# Shaping a minibinder against N-alpha-acetyltransferase 20

The target is N-alpha-acetyltransferase 20: MTTYREFSVFDLLKFANVNFDPFTETYSPSYYMQYMTMWPEYMKIAESPVLTVFDSKTASVLGGRIMGYMIAKSEGVGKAWHGHVTALSVAPEYRRMGLASRLMLDFEDTSERKKCVFTDLFVRASNKLGNSVYTKLGYIIYRRVLSYYSGGDDGEDAFDMRKALTADKNRESVIPLTKPVTVDELEFA

The starting binder is: DFLDKVADFLKENDDSDDPIILLLKELFEMYEKYDDPDGDGPKLTPRQKRRNEKMIRELFEELQ

Modelled complex:
């Protein structure tokens, strides 16, 4: 049975030098520590149960592996108070188990308890799997952010995807913008 | 005096490639940046500062 728990500082040793996912940015340990200091309630790990596997070729103890994680924060004031996904990653061998959706639901529940008006995230415009996952969770494309991700000479655009929470009774936070924005025009870092 | 002990430990192990020591070094540098009243890091609440110090203590105690 998959366990969902908060980060411990020792979890940073397990993936500080390696990302699971080519679409997830590599961050320094101090960046994760900042989130653990400021928003520990959002920092979640999906962890496998302990397994003992025996076969004629190998004998091993498996379990307690990080299957995926969520890094998020809340920021803004008034109608801009929102939850923001900074990173959501699921290890390749654990994909198609609904882990991403489960981590997102936990993030949204936490954001509701903090009375956030909406939740948002950035995703590469080319990441069709990610776009589909978030659309199925009720996210809409709020705006396009030009050259948000580094890459080659031109970089790659992001979609800023949003979902209104119960505090946004009129759903004002999810009225899409028609004009793309630049990174300099973003309200939050 | 605890943080002075951590600083001394990191000086004595400056060339280590031990993963726990490397993590402690990076986290301690971040802590010093946040504790600097003239620094450009965020200003932590007392609770946040205690969380930061707890993480450093946990790593340091693992090395003892």
């Amino acid at each position: 049975m998959t366990t969902y728990r908060e980060f411990s500082v020792f979890d940073l040793l397990k993936f500080a030098n390696v990302n699971f996912d080519p679409f997830t940015e590599t961050y320094s340990p101090s960046y994760y520590m900042q989130y653990m200091t400021m928003w520990p309630e959002y920092m979640k790990i999906a962890e496998s149960p302990v397994l003992t596997v025996f076969d004629s070729k190998t004998a091993s103890v498996l379990g307690g592996r990080i299957m995926g994680y969520m890094i998020a924060k809340s920021e803004g004031v008034g109608k801009a108070w929102h939850g923001h996904v900074t990173a959501l990653s699921v290890a390749p061998e654990y994909r198609r188990m609904g882990l991403a959706s489960r981590l997102m639901l936990d993030f949204e529940d936490t954001s509701e308890r903090k009375k956030c008006v909406f939740t948002d995230l950035f995703v590469r415009a080319s990441n069709k799997l990610g776009n589909s996952v978030y659309t199925k969770l009720g996210y809409i494309i709020y705006r396009r952010v030009l050259s948000y991700y580094s890459g080659g000479d031109d970089g790659e655009d992001a979609f800023d995807m949003r979902k209104a929470l119960t505090a946004d009774k009129n759903r004002e936070s999810v009225i899409p913008l028609t004009k793309p924005v630049t990174v300099d025009e973003l309200e939050f870092a | 005096d605890f943080l002075d002990k951590v600083a001394d430990f990191l000086k004595e192990n400056d060339d280590s490639d031990d993963p726990i020591i490397l993590l402690l070094k990076e986290l301690f540098e971040m802590y010093e940046k946040y504790d600097d009243p003239d620094g450009d890091g965020p200003k932590l609440t007392p609770r946040q500062k205690r969380r930061n110090e707890k993480m450093i203590r946990e790593l340091f105690e693992e090395l003892q």

All structures and binding outcomes here are computed predictions, not measurements.

## Around target Thr37 and Met38

The first candidate carries Arg51→Asn in binder helix 3. The arginine hydrogen-bonds to the backbone of target Thr37 and rests against Thr37 and Pro40. Versus the starting design, the variant is predicted to bind more strongly, and it becomes the incumbent, the design on which mutations are tried. Asn51 keeps those contacts, while binder Gln48 and Asn52 now reach target Met38 and Thr37, respectively. The shorter side chain may let its neighbours approach.

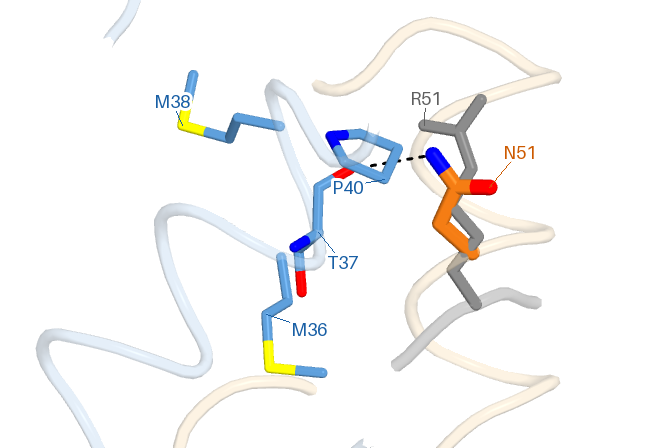
Arg51→Asn, with the old side chain gray, the new one orange, and target Met36, Thr37, Met38 and Pro40 blue. Throughout, dashed lines are the polar contacts of just the one model drawn; only those that persist from model to model count as bonds in the text.

Next come Pro19→Phe in helix 2, Pro42→Ala in the loop and Glu58→Ser in helix 3. Pro19 grazes target Leu13, Pro42 meets target Met38, and Glu58 meets target Phe10. All told, predicted binding is weaker. Phe19 engages Leu13 as binder Leu23 loses it, Ala42 lets go of Met38, and Ser58 retains Phe10. Either loss could contribute.

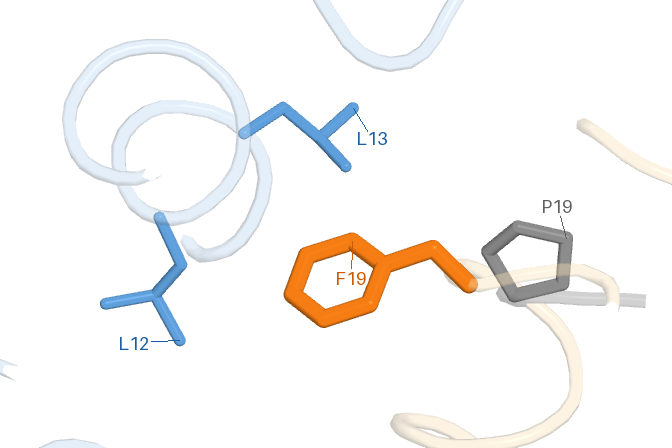
Pro19→Phe beside target Leu12 and Leu13.

Another candidate combines Glu26→Phe in helix 2 with Pro42→Leu and Asn52→Thr. Glu26 touches target Pro29, Ser30 and Met33 and hydrogen-bonds to the Ser30 backbone. Pro42 touches target Met38, while Asn52 packs against and hydrogen-bonds to target Thr37. This set is predicted to underperform the incumbent by a wide margin. Leu42 keeps its contact, but Phe26 loses Ser30 and Thr52 retains only the hydrogen bond, suggesting a poorer fit at either position.

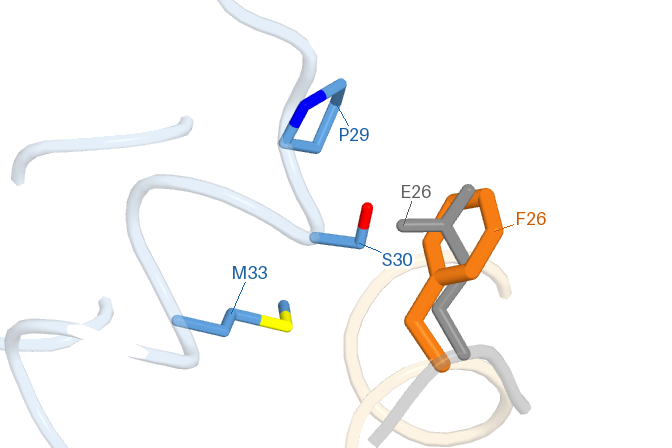
Glu26→Phe beside target Pro29, Ser30 and Met33.

## The hydrophobic patch at target Phe10

Glu62→Ala shortens a helix 3 residue lying against target Phe10. Its predicted effect on binding is roughly neutral, so the incumbent stays. Alanine still reaches the ring, which suggests that the contact needs no carboxylate.

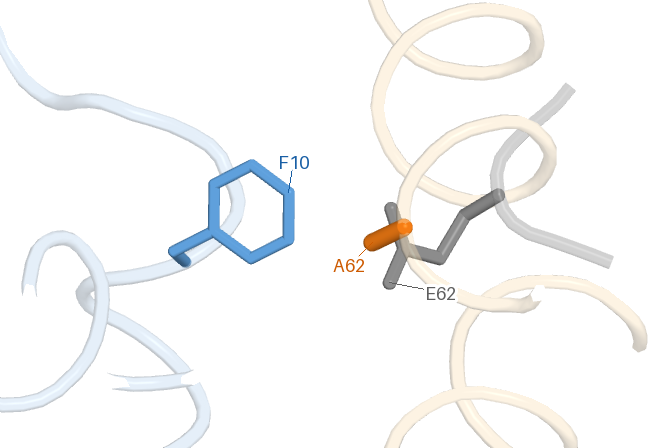
Glu62→Ala beside target Phe10.

Leu23→Phe, Asn52→Gly and Glu58→Trp arrive together. Leu23, in helix 2, nestles against target Leu12, Leu13 and Pro29; the other two touch target Thr37 and Phe10, respectively. Versus the incumbent, this candidate is expected to be far weaker. It has no reliable modelled placement, so contacts cannot explain why. Larger rings might crowd the interface, and glycine might loosen its helix.

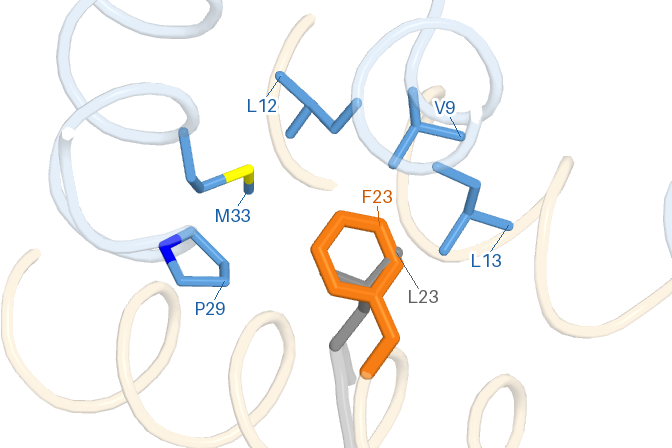
Leu23→Phe with target Val9, Leu12, Leu13, Pro29 and Met33.

## Along target Pro29 to Pro40

Leu27→Glu changes a helix 2 residue resting on target Met33. All told, the variant is predicted to bind more weakly. Glu27 keeps that contact and adds a hydrogen bond to target Thr37, but binder Glu26 loses its bond to the target Ser30 backbone, and binder Leu23 leaves target Leu12. A new hydrogen bond may not repay the cost of placing a charge in greasy surroundings.

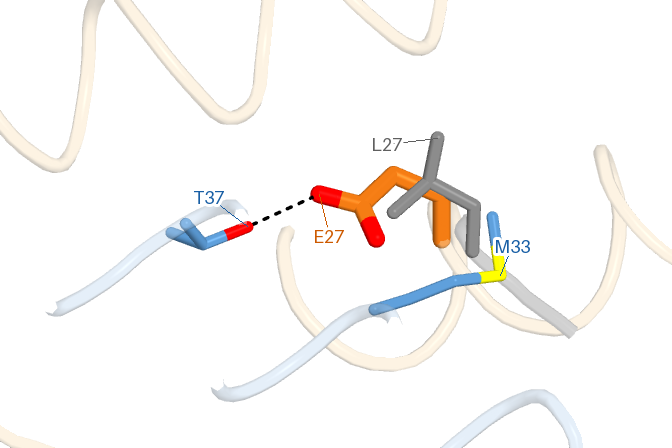
Leu27→Glu beside target Met33 and Thr37.

The next candidate carries Glu26→Gly, Gln48→Leu and Asn51→Thr. The original residues hydrogen-bond to the target backbone at Ser30, Met38 and Thr37, respectively. In the predictions, this set underperforms the incumbent. All those bonds disappear: Gly26 only brushes target Met33, while Leu48 and Thr51 lean on target Pro40. Lost bonds and lost packing may both matter.

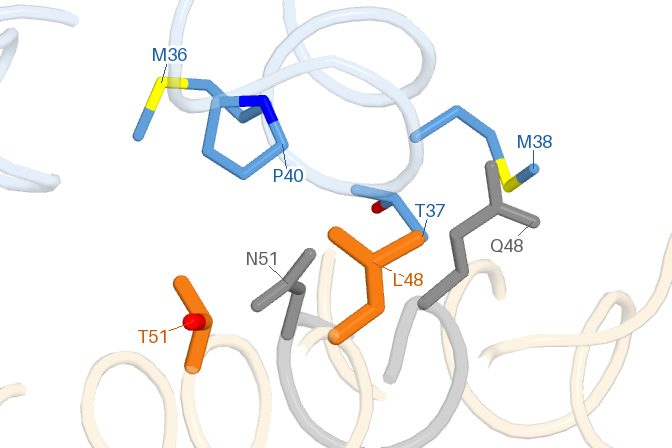
Gln48→Leu and Asn51→Thr with target Met36, Thr37, Met38 and Pro40.

Tyr34→Trp in helix 2 comes with Asn52→Met and Ile56→Met in helix 3. Tyr34 skims target Gln34 and Thr37, Asn52 touches and hydrogen-bonds to that threonine, and Ile56 has no consistent partner. The predicted effect on binding is an improvement, and all three mutations carry forward. Trp34 spreads across target Gln34, Thr37 and Met38, Met52 touches Thr37 without the hydrogen bond, and Met56 remains unengaged. The broader ring plausibly covers this surface better, though its contribution is not isolated.

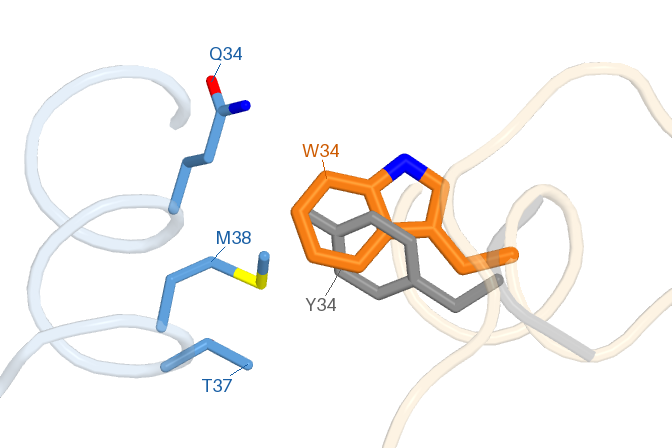
Tyr34→Trp beside target Gln34, Thr37 and Met38.

## Near target Val9 and Leu13

Met55→Leu alters a helix 3 residue spanning target Val9, Met33, Met36 and Thr37. Versus the incumbent, it is predicted to bind about equally well and is not kept. Leu55 retains only Met36, while binder Gln48 gains a hydrogen bond to the target Met38 backbone, perhaps compensating.

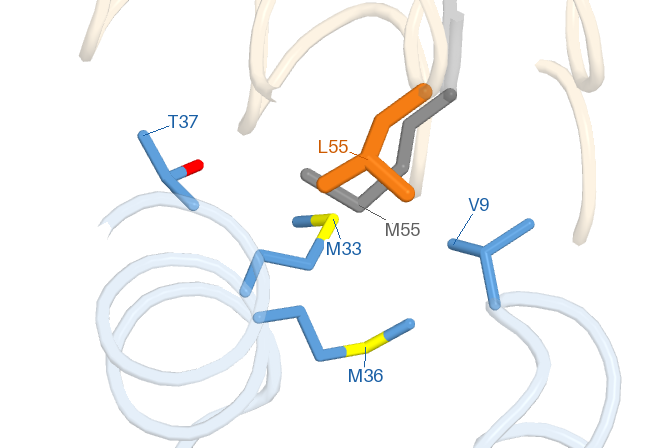
Met55→Leu with target Val9, Met33, Met36 and Thr37.

Pro19→Ala replaces a residue that just grazes target Leu13. All told, modelled binding is essentially unchanged, and proline stays. Alanine is similarly peripheral, which may explain the tolerance, although binder Ile20 gains contact with Leu13.

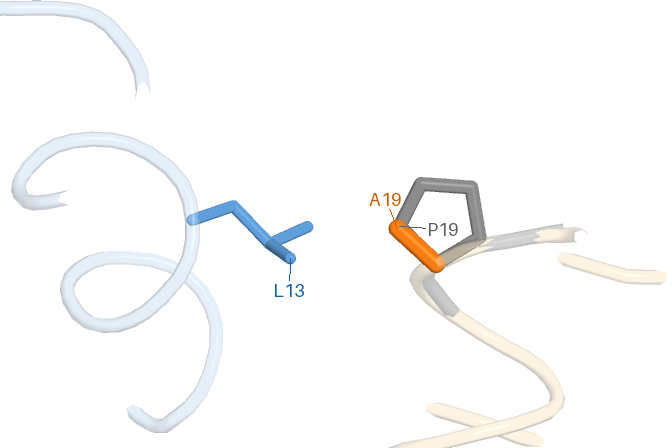
Pro19→Ala beside target Leu13.

## Across target Ser30, Thr37 and Phe10

Glu26→Ile, Gln48→Met and Glu58→Asp form the next candidate. Glu26 covers target Pro29, Ser30 and Met33 and hydrogen-bonds to the serine. Gln48 touches target Thr37 and Met38, and Glu58 touches target Phe10. This set is predicted to outperform the incumbent and replaces it. Ile26 preserves the packing without hydrogen bonds, Met48 keeps Thr37, and Asp58 keeps Phe10. Binder Arg47 also gains a bond to the target Met38 backbone. Isoleucine may suit the nonpolar proline and methionine, but no single mutation can take the credit.

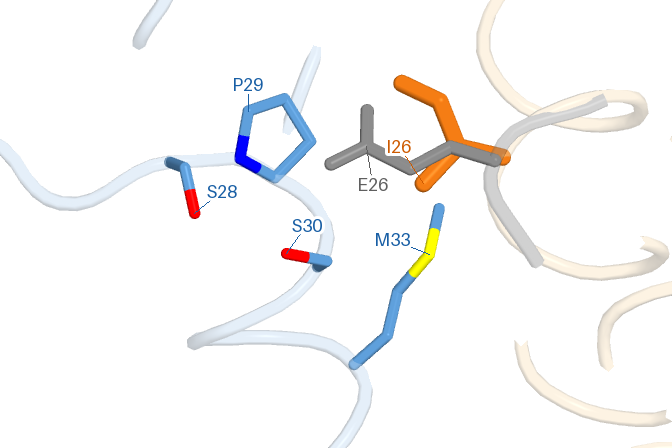
Glu26→Ile with target Ser28, Pro29, Ser30 and Met33.

Trp34→Thr, Asn51→Tyr and Asp58→Tyr follow. Trp34 covers target Gln34, Thr37 and Met38, Asn51 bonds to the target Thr37 backbone, and Asp58 meets target Phe10. The predicted effect on binding is a large reduction, with no dependable bound arrangement to inspect. Removing the broad ring or adding bulk to helix 3 might spoil the fit.

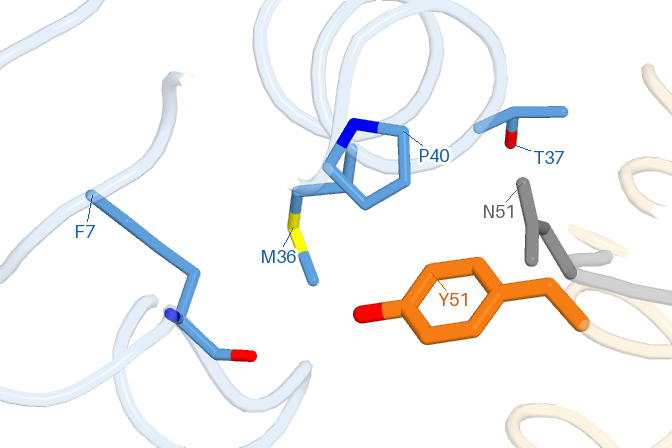
Asn51→Tyr with target Phe7, Met36, Thr37 and Pro40.

Arg47→Glu reverses a charge in helix 3. The arginine bonds to the target Met38 backbone, touches target Pro40 and forms a salt bridge with target Glu41. Versus the incumbent, the variant is expected to bind about as well, and arginine stays. Glu47 makes no lasting contact, so the contacts do not explain the tie. Exposed polar interactions may add little because water competes for them.

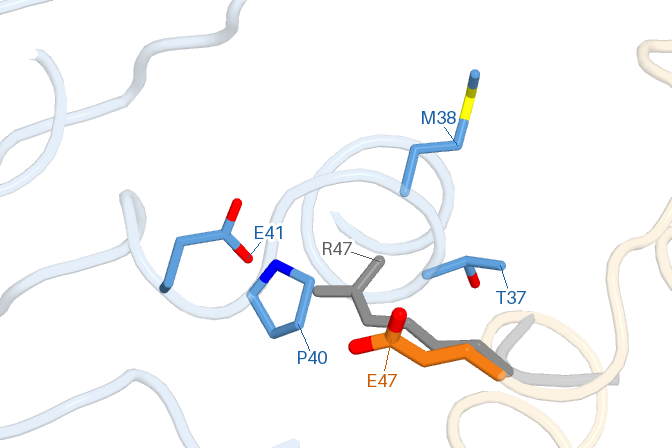
Arg47→Glu with target Thr37, Met38, Pro40 and Glu41.

Ile26→Trp enlarges the residue covering target Pro29, Ser30 and Met33. All told, predicted binding is weaker. Trp26 reaches only Pro29, suggesting that the ring fits poorly. Phenylalanine and glycine here also lose Ser30, whereas glutamate and isoleucine span the whole patch.

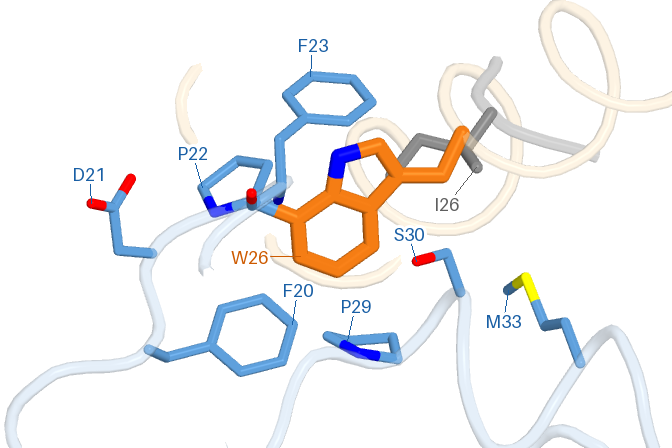
Ile26→Trp with target residues including Pro29, Ser30 and Met33.

Pro19→Thr and Met30→Leu in helix 2 accompany Leu59→Pro in helix 3. Pro19 skims target Leu13, Met30 lies on target Met33 and Gln34, and Leu59 lies on target Val9 and Phe10. This set is predicted to fall far below the incumbent, and its placement is too uncertain to assign contacts. Proline may disrupt helix 3 because it cannot donate a backbone hydrogen bond, though the other mutations could contribute.

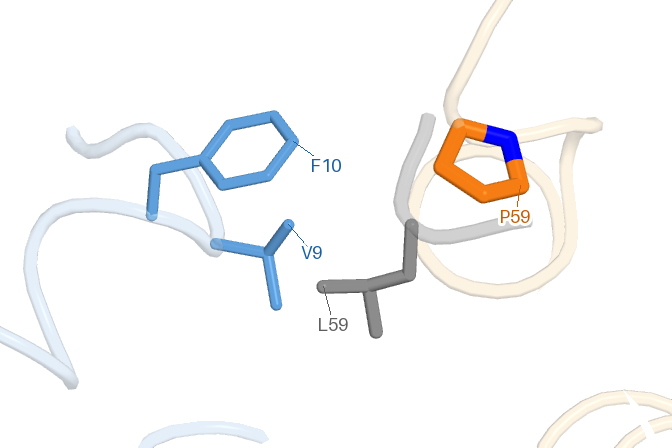
Leu59→Pro beside target Val9 and Phe10, with the variant laid onto the earlier design's pose.

## The whole interface

The best design overall is: DFLDKVADFLKENDDSDDPIILLLKILFEMYEKWDDPDGDGPKLTPRMKRNMEKMMRDLFEELQ

It carries Glu26→Ile, Tyr34→Trp, Gln48→Met, Arg51→Asn, Asn52→Met, Ile56→Met and Glu58→Asp. It is predicted to bind far better than the starting design, with a confidently modelled interface.

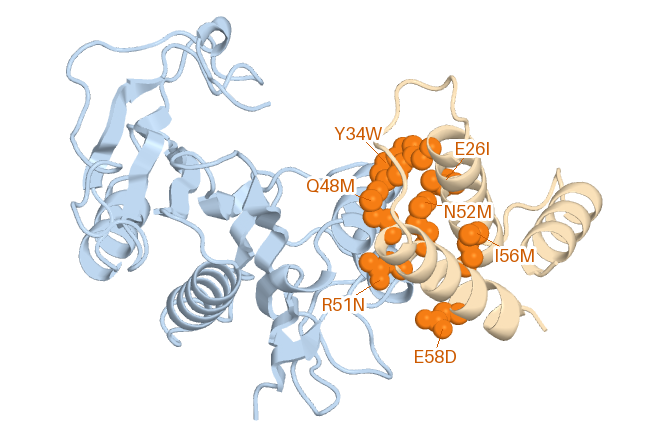
The final complex, with the target pale blue, the binder pale orange and side chains that differ from the start as orange spheres.

The predictions favor a largely nonpolar face on binder helix 2. Leu23, Ile26, Leu27 and Met30 together cover target Leu12, Leu13 and the surface around Met33, and the broad ring of Trp34 extends that cover to target Met38. On helix 3, they favor a compact Asn51 bonded to the target Thr37 backbone, with methionines at 48, 52 and 55 around the same threonine, though leucine also serves at 55. Binder Leu59 supplies hydrophobic contact with target Val9 and Phe10, while the particular charges at binder positions 47 and 62 appear dispensable.

The predictions argue most directly against glutamate at binder position 27 and tryptophan at 26. Combined mutations also caution, less certainly, against glycine or proline within the contacting helices, a small residue at 34, and bulky rings at 23, 51 or 58.